The starting design was an antibody Fv directed at a DUF1488 family protein from Sphingomonas gei.

Target sequence: MTADQLEIDTRSVFDNIDARQVEFEAEVDGDDYQFAVQYSVLEALTGEAPDGDAEIKFNQMIDAVKDASLAALSRDSDREIIVVSENDLDQ

Starting design: VH: EVQLVQSGRGLVRPGGSLRLSCAASGFTIGRESMSWVRQGPGMGLEWVSTISRFGGSTYYVDSVKGRFTISRDNSKDTLFLHMTSLRAEDTAVYYCAKESSVDDGDDRIKSWGQGTLVTVSS VL: DIVMTQSPSTLSASVGDRVTITCRASQSISEYLAWYQQKPGKAPKLLMYKASILHTGVPSRFSGSGSGTEFTLTISSLQTDDFATYYCQKIFSIPLTFGPGTKVEIK

A model of the two together, with the target as the first chain:
């Protein structure tokens, strides 16, 4: 149910190929945040590195991405962009 | 009940400007994503612009970027589309629309206004 | 950019017919697709979202299926109220592109 506490603005979802991350805005507890989910997170979740399909992998694993994003926010809420890395995955 | 009541028809010359309005009732406009969708004569539907419920971020189809501005006045529950540098190909019926834009994966346009005809001609 | 196409562009059918309309996306859009019905002179109405979920109040003769790049809308037994133009739309992320439409006409 931690995934239900983060509401993604689906219009904001953007595959930043050059930075190798999927970027998005989301609301947590009434506050807006910017997130960047690294490709390595999507690879860890799906078993395949993104290759032109990072948004598809993001959508496939959206609940896990929301959970990892909340973990990343809890770890470091002071950044302008909250970077979600493999360290934020629940092992 | 949700209602969207749009401004009346507009006639402008090429290069001109026009502001469309859409008055909302039955919901708080600032808490919802809102869109404009247009339909040219005998043509299909074209998404034009969205204003997000998240921080008021705005999005546009490429053909109108830099010319059109979506905005809202939350005190009056009114959505606007400010159109400038209008071209003949902007001639269309413009619909305002209430979206459901949440991360439950069911984004869609739930409610539509009655439409406003905009004619751009000499 | 994702291109949305629909087939057929026009379909002639009789009351009681089973009607199938196809929508294709140039890249996978997962299941993020909506269907709309529009009658002449009227605003569109939502029929379905997330490819297969029927909007409240839409008759059960309408059904949808598909994911990825190919989607279908089926009307199991066409009624007089169903003669209209049908549009698919990519939803979720921008651009929120519509298909070109399929007109269902009386035969």

All structures and effects described here were computed, not measured, and real binding may differ. Binder residues are marked HC (heavy chain) or LC (light chain) and numbered sequentially along each chain.

At the outset, target Arg11 formed salt bridges with HC Glu99 and Asp107 and lay against LC Ile94 and Leu96. CDR-H2 faced the acidic target residues Glu7, Asp9, Glu25 and Glu27, while LC Phe92 in CDR-L3 rested on target Thr10, Val13, Asn59 and Ile62. This design was the first incumbent, the best so far, on which the next variant was built.

## Round 1: HC Ser57

HC p.Ser57Lys replaced a CDR-H2 serine that hydrogen-bonded to target Glu25. The prediction was that the mutant would likely bind worse, and it was dropped. No reliable pose emerged. Although lysine complements glutamate in charge, it may have been too long for this site.

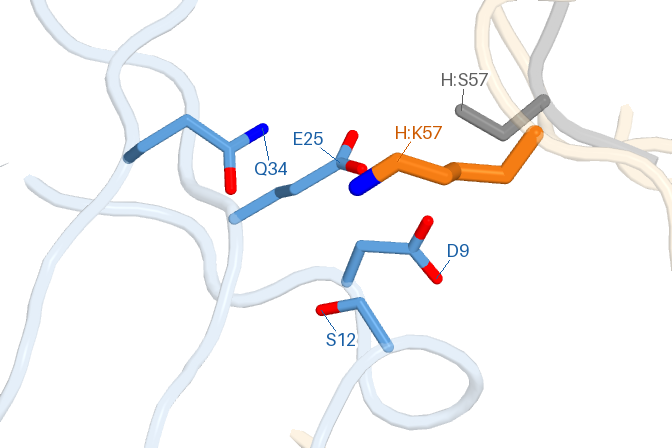
HC p.Ser57Lys overlaid on the earlier pose, with the old side chain gray, the new one orange and target Asp9, Ser12, Glu25 and Gln34 blue. Dashes in these pictures mark polar contacts in a single prediction; some don't hold up in repeat predictions, and the text doesn't count them.

## Round 2: HC Thr50 and Tyr59

HC p.Thr50Ile/p.Tyr59Arg changed a threonine that grazed target Arg11 and a tyrosine that hydrogen-bonded to target Asp9 and lay against Arg11 and Ser12. With both applied, predicted binding was greatly reduced, so the incumbent stayed. The variant could not be placed reliably. A new positive charge near target Arg11 was one possible cause, but neither mutation was tested alone.

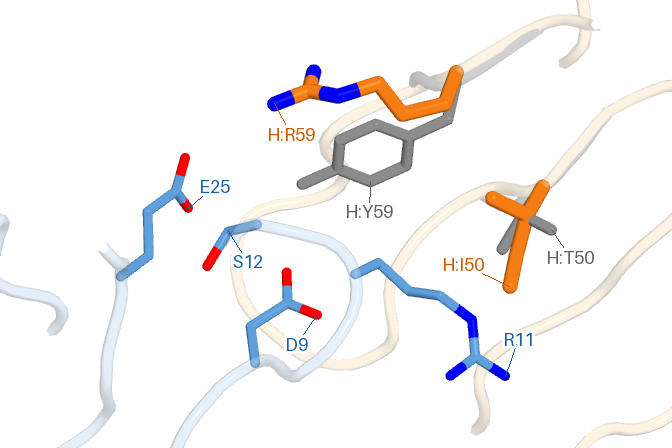
HC p.Thr50Ile/p.Tyr59Arg overlaid on the earlier pose, beside target Asp9, Arg11, Ser12 and Glu25.

## Round 3: HC Arg53

HC p.Arg53Asn removed a CDR-H2 arginine that formed a salt bridge with target Glu7. Introduced into the incumbent, it produced a loss in predicted binding and was discarded. Its pose was uncertain, but a short, neutral amide probably could not replace a long cation on this acidic surface.

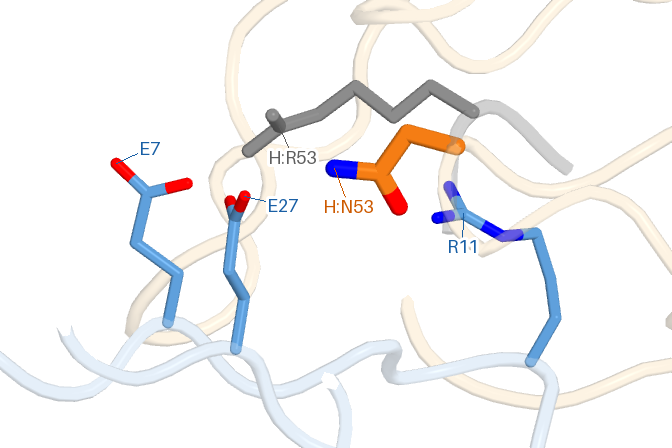
HC p.Arg53Asn with target Glu7, Arg11 and Glu27.

## Round 4: LC Ser93 and Leu96

LC p.Ser93Gly/p.Leu96His altered CDR-L3, where the serine hydrogen-bonded to target Glu55 and the leucine lay against target Arg11. Versus the incumbent, the pair was predicted to bind better, and it was carried forward.

LC Gly93 made a backbone-to-backbone hydrogen bond with target Thr10, while LC His96 kept the packing on target Arg11 and hydrogen-bonded to its backbone. The pose shifted: HC Arg53 traded target Glu7 for Glu27 and Asp32, and HC Ser52 bonded to target Glu25. HC Phe54 left target Glu27, and HC Tyr59 lost its bond to target Asp9. Glycine's flexibility and histidine's polar ring may together have suited the target's backbone.

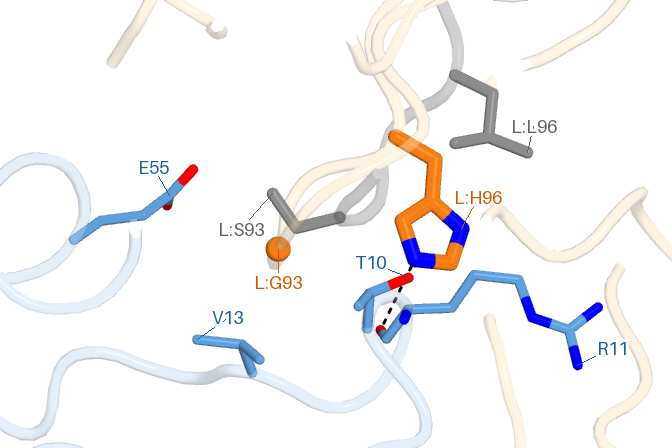
LC p.Ser93Gly/p.Leu96His with target Thr10, Arg11, Val13 and Glu55.

## Round 5: LC Ile91 and Gly93

LC p.Ile91Thr/p.Gly93Asp replaced an isoleucine that brushed target Thr10 and Arg11, and the glycine bonded to Thr10. With these introduced, modelled affinity fell steeply, and the incumbent stood. No dependable pose was found. Aspartate may have crowded the backbone contact or repelled target Glu55, though this round could not separate the two mutations.

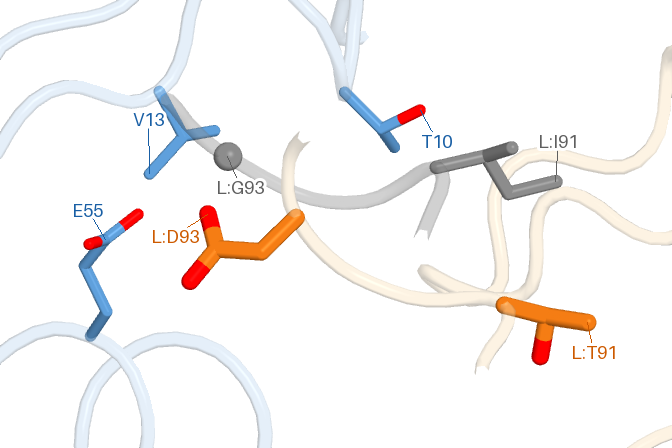
LC p.Ile91Thr/p.Gly93Asp with target Thr10, Val13 and Glu55.

## Round 6: HC Val102 and LC Phe92

HC p.Val102Asn/LC p.Phe92Asn changed a valine with no stable target contact and the ring that now lay against target Thr10, Val13, Glu55, Phe58, Asn59 and Ile62. Introducing them greatly decreased predicted affinity, and neither was kept. The pose was unresolved. Losing the aromatic ring from a partly hydrophobic patch seemed the likelier cause.

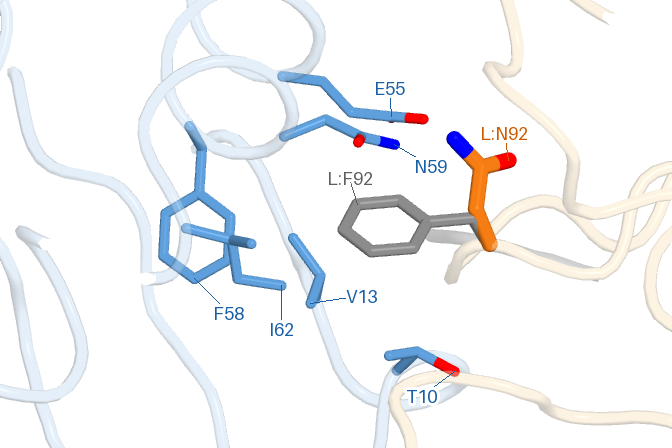
LC p.Phe92Asn overlaid on the earlier pose, among target Thr10, Val13, Glu55, Phe58, Asn59 and Ile62.

## Round 7: LC Phe92

LC p.Phe92Leu changed only the ring that covered the patch around target Val13, Phe58 and Ile62. Given this mutation, the binder was expected to bind far worse, so phenylalanine stayed. No trustworthy pose resulted. Hydrophobicity alone was apparently insufficient, suggesting that the ring's size and flat shape mattered.

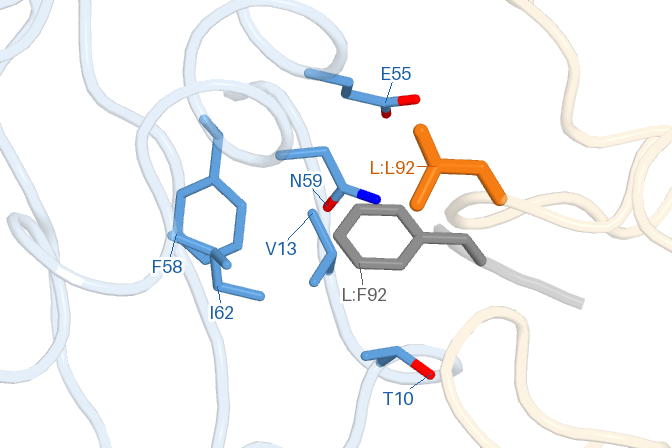
LC p.Phe92Leu among target Thr10, Val13, Glu55, Phe58, Asn59 and Ile62.

## Round 8: HC Arg53 and LC Ile29

HC p.Arg53Leu/LC p.Ile29Pro replaced the arginine paired with target Glu27 and Asp32, and a CDR-L1 isoleucine that skimmed target Asn59. With both applied, computed binding was reduced, and the pair was dropped.

HC Leu53 lay against target Asp9, and LC Pro29 had no lasting contact. HC Ser57 and Tyr59 gained hydrogen bonds to target Glu25, while HC Phe54 lost its own. HC Tyr59 also left target Phe14, and LC Tyr32 left target Asn59. Either the missing salt bridges or a loop distorted by proline could have been responsible.

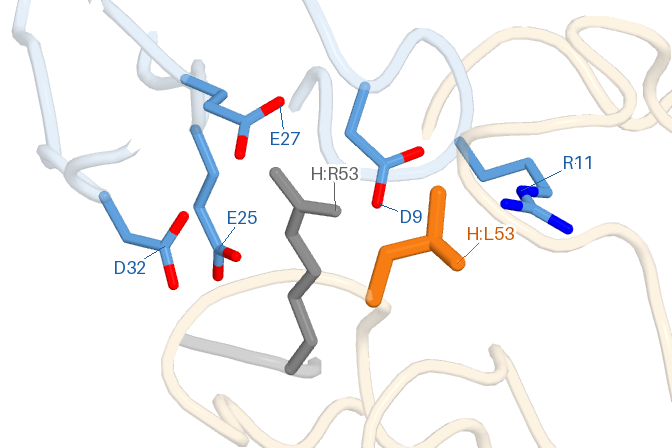
HC p.Arg53Leu with target Asp9, Arg11, Glu25, Glu27 and Asp32.

## Round 9: HC Phe54 and LC His96

HC p.Phe54Gly/LC p.His96Ile removed two rings. The phenylalanine lay against target Glu25, Asp32, Tyr33 and Gln34, with its backbone bonded to Glu25, and the histidine held target Arg11. In the incumbent, the pair produced a large loss in predicted binding and was rejected. No credible pose remained. Lost packing on the target's strands and the lost hydrogen bond to Arg11 may both have contributed.

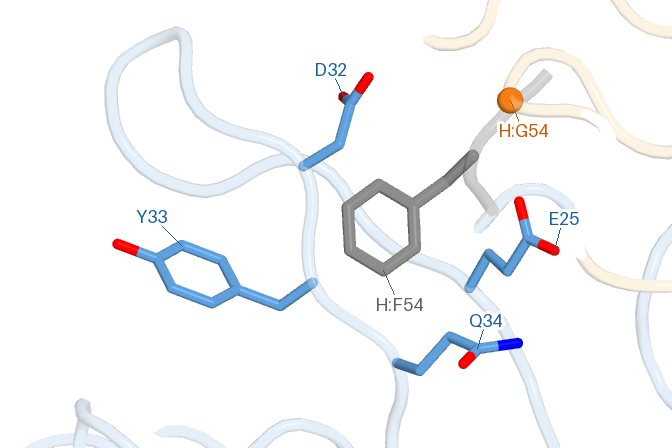
HC p.Phe54Gly overlaid on the earlier pose, beside target Glu25, Asp32, Tyr33 and Gln34.

## Round 10: HC Gly55

HC p.Gly55Ser added a side chain at a CDR-H2 position that had no consistent target contact. Versus the incumbent, it was predicted to bind far better, and it became the new incumbent.

HC Ser55 hydrogen-bonded to target Glu25 through both backbone and side chain. HC Arg53 lost its salt bridge to target Glu27, and HC Ser57 its bond to target Gln34. A small hydroxyl adding to the donors around the Glu25 carboxylate probably outweighed those losses.

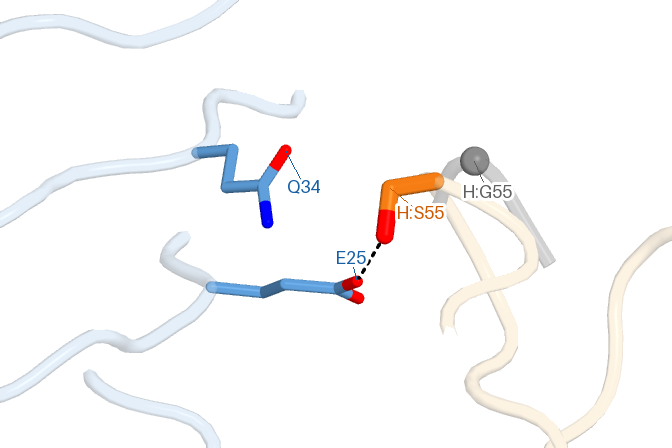
HC p.Gly55Ser with target Glu25 and Gln34.

## Round 11: HC Arg53 and Phe54

HC p.Arg53Asn/p.Phe54Val changed the arginine paired with target Asp32 and the ring resting on target Glu25, Asp32 and Tyr33. With these introduced, predicted affinity fell, and the incumbent held.

HC Asn53 only grazed target Glu25 and Asp32, whereas HC Val54 kept the ring's partners. New hydrogen bonds joined HC Ser55 to target Gln34 and the LC Ile91 backbone to target Thr10. The lost salt bridge was a plausible cause, although valine's smaller surface may also have counted.

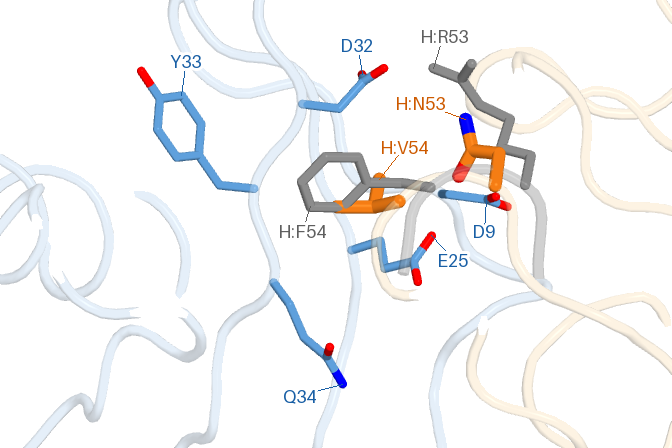
HC p.Arg53Asn/p.Phe54Val with target Asp9, Glu25, Asp32, Tyr33 and Gln34.

## Round 12: HC Ser101 and LC Phe92

HC p.Ser101Glu/LC p.Phe92Asn replaced a CDR-H3 serine at the edge of target Arg11 and the ring covering target Val13, Phe58 and Ile62. Introducing them decreased modelled affinity, and both were discarded.

LC Asn92 touched target Thr10 and hydrogen-bonded to Glu55 but abandoned the hydrophobic residues. HC Glu101 bonded to target Thr10 while sitting near the like-charged Asp9, and HC Glu99 lost its salt bridge to target Arg11. New bonds from LC Gln27 to target Gly52 and from LC Gly93 to target Glu55 apparently could not compensate.

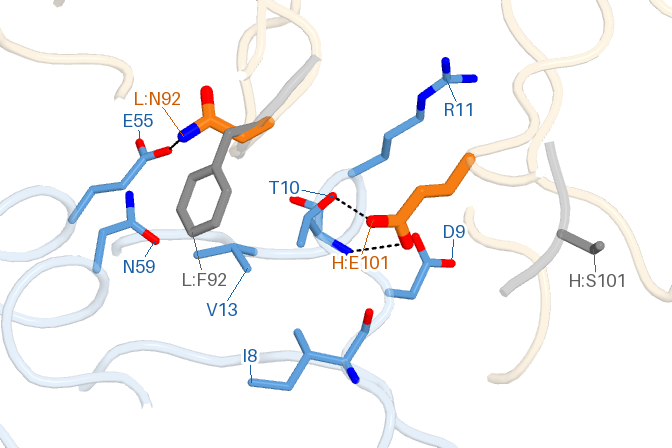
HC p.Ser101Glu/LC p.Phe92Asn with target Asp9, Thr10, Arg11, Val13 and Glu55.

## Round 13: HC Tyr59 and LC Ile94

HC p.Tyr59Glu/LC p.Ile94Met altered two residues that lay against target Phe14; the isoleucine also shared a backbone hydrogen bond with target Val13. Given this pair, the binder was expected to bind far worse, and the incumbent remained. The variant had no reliable pose. A carboxylate and a more flexible chain may have covered the Phe14 ring poorly.

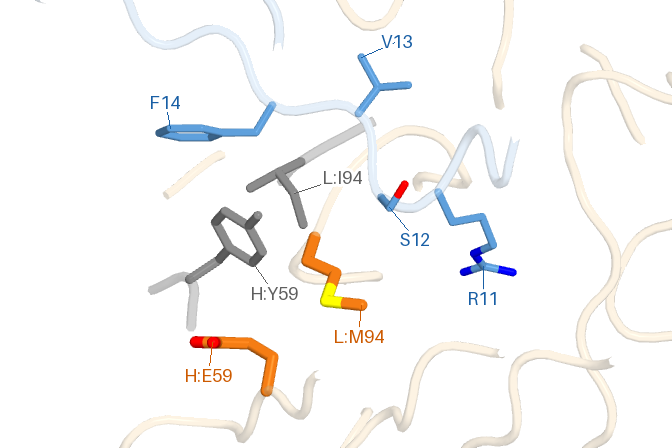
HC p.Tyr59Glu/LC p.Ile94Met with target Arg11, Ser12, Val13 and Phe14.

## Round 14: HC Gly105 and LC Phe92

HC p.Gly105Arg/LC p.Phe92His changed a CDR-H3 glycine without a stable contact and the ring on target Val13, Phe58 and Ile62. With both applied, predicted binding was sharply reduced, and neither was retained.

LC His92 touched target Thr10 and hydrogen-bonded to Asn59, while HC Arg105 merely brushed target Glu27. HC Ser57 regained its bond to target Gln34, but LC Lys90 lost its salt bridge to target Glu55. A smaller, polar ring seemed a poor match for the patch, though the arginine's effect was not isolated.

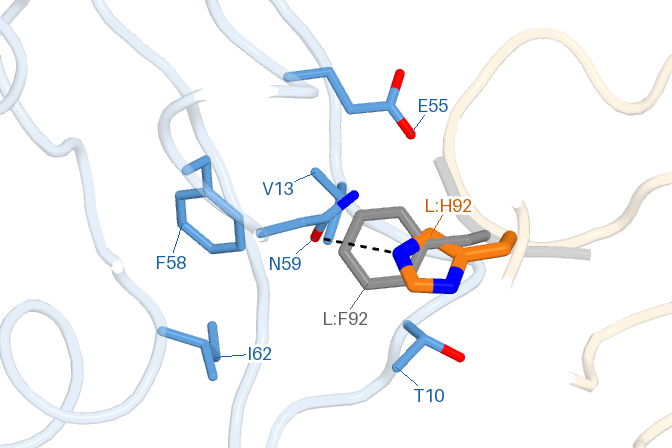
LC p.Phe92His among target Thr10, Val13, Glu55, Phe58, Asn59 and Ile62.

## Round 15: HC Asp103 and LC Ser30

HC p.Asp103Gly/LC p.Ser30Ala removed a negative charge near target Glu27 and a hydroxyl from a residue lightly touching target Asn59. In the incumbent, the pair produced a loss in computed binding and was dropped. HC Gly103 had no persistent contact, and LC Ala30 still grazed target Asn59. The contacts did not explain the result.

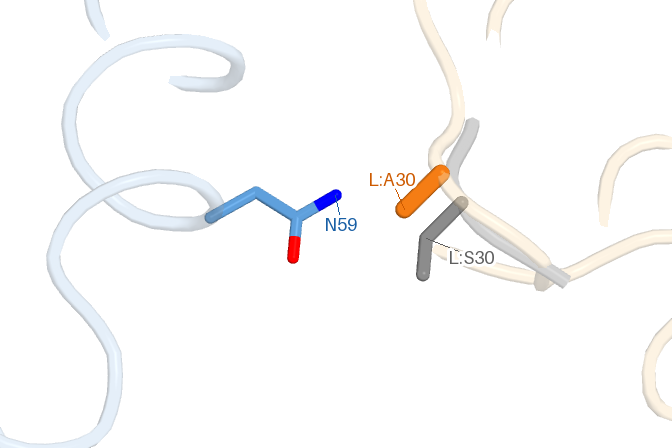
LC p.Ser30Ala with target Asn59.

## Round 16: HC Val102

HC p.Val102Tyr enlarged a CDR-H3 residue that by now rested on target Asp9. Versus the incumbent, it was predicted to bind worse, so valine stayed. HC Tyr102 lay against target Glu27 instead, perhaps because it was too bulky for the space beside Asp9.

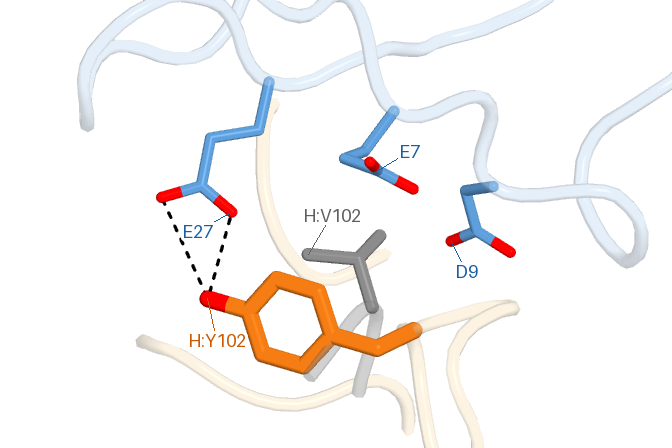
HC p.Val102Tyr with target Glu7, Asp9 and Glu27.

## Round 17: LC Gln27 and Ile91

LC p.Gln27Trp/p.Ile91Thr replaced a CDR-L1 glutamine lying against target Ile56 and an isoleucine lying against target Arg11. With these introduced, predicted affinity rose, and the variant became the incumbent.

LC Trp27 stayed on target Ile56, while LC Thr91 only brushed target Thr10 and Arg11. The broad indole plausibly covered isoleucine better, but neither mutation was tested alone. Threonine's acceptance here also pointed to LC Asp93 as the likelier problem in round 5.

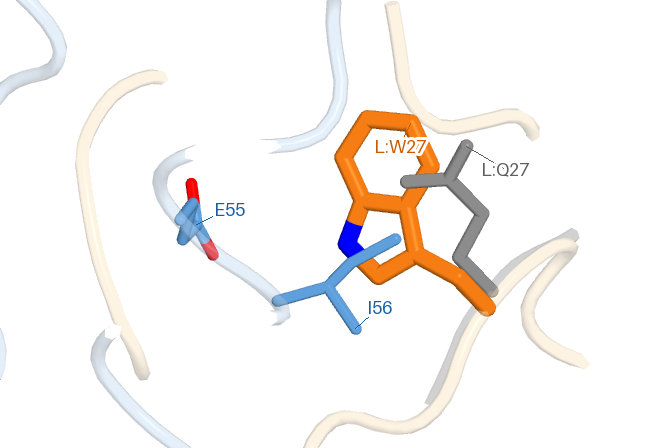
LC p.Gln27Trp with target Glu55 and Ile56.

## The resulting design

The best design combined HC p.Gly55Ser with LC p.Gln27Trp/p.Ile91Thr/p.Ser93Gly/p.Leu96His. It was predicted to bind far better than the start, with a confidently modelled interface.

Final design: VH: EVQLVQSGRGLVRPGGSLRLSCAASGFTIGRESMSWVRQGPGMGLEWVSTISRFSGSTYYVDSVKGRFTISRDNSKDTLFLHMTSLRAEDTAVYYCAKESSVDDGDDRIKSWGQGTLVTVSS VL: DIVMTQSPSTLSASVGDRVTITCRASWSISEYLAWYQQKPGKAPKLLMYKASILHTGVPSRFSGSGSGTEFTLTISSLQTDDFATYYCQKTFGIPHTFGPGTKVEIK

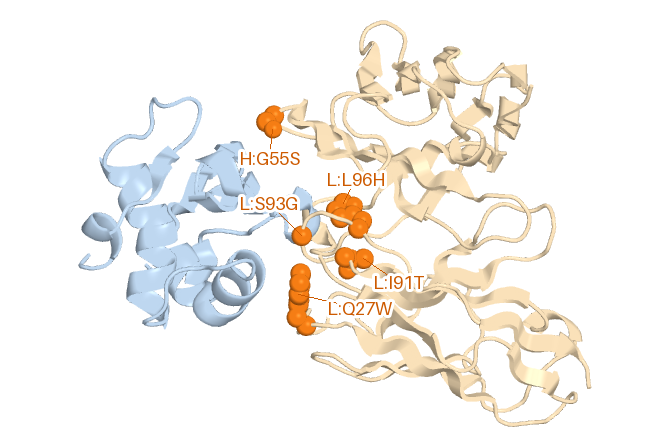
The whole final complex, with the target pale blue, the binder pale orange and side chains that differ from the start as orange spheres.

## What the predictions favored

In the light chain, the predictions favored phenylalanine at LC 92, covering target Val13, Phe58 and Ile62. Beside it, LC Gly93 and Ile94 bonded to the target's backbone, and LC Ile94 joined HC Tyr59 on target Phe14. Target Arg11 was held by a polar ring, LC His96, and an acid, HC Glu99. LC Lys90 paired with target Glu55, and a large aromatic at LC 27 appeared to suit target Ile56.

In CDR-H2, they favored small hydrogen-bond donors around target Glu25, most clearly HC Ser55, alongside HC Ser52. A positive charge at HC 53 met target Asp32, and HC Phe54 packed against the target's strands.

The single mutations to avoid were leucine at LC 92, asparagine at HC 53, lysine at HC 57 and tyrosine at HC 102. With less certainty, because they came in pairs, the predictions also disfavored polar residues at LC 92, aspartate at LC 93, either charge at HC 59 and smaller side chains at HC 54.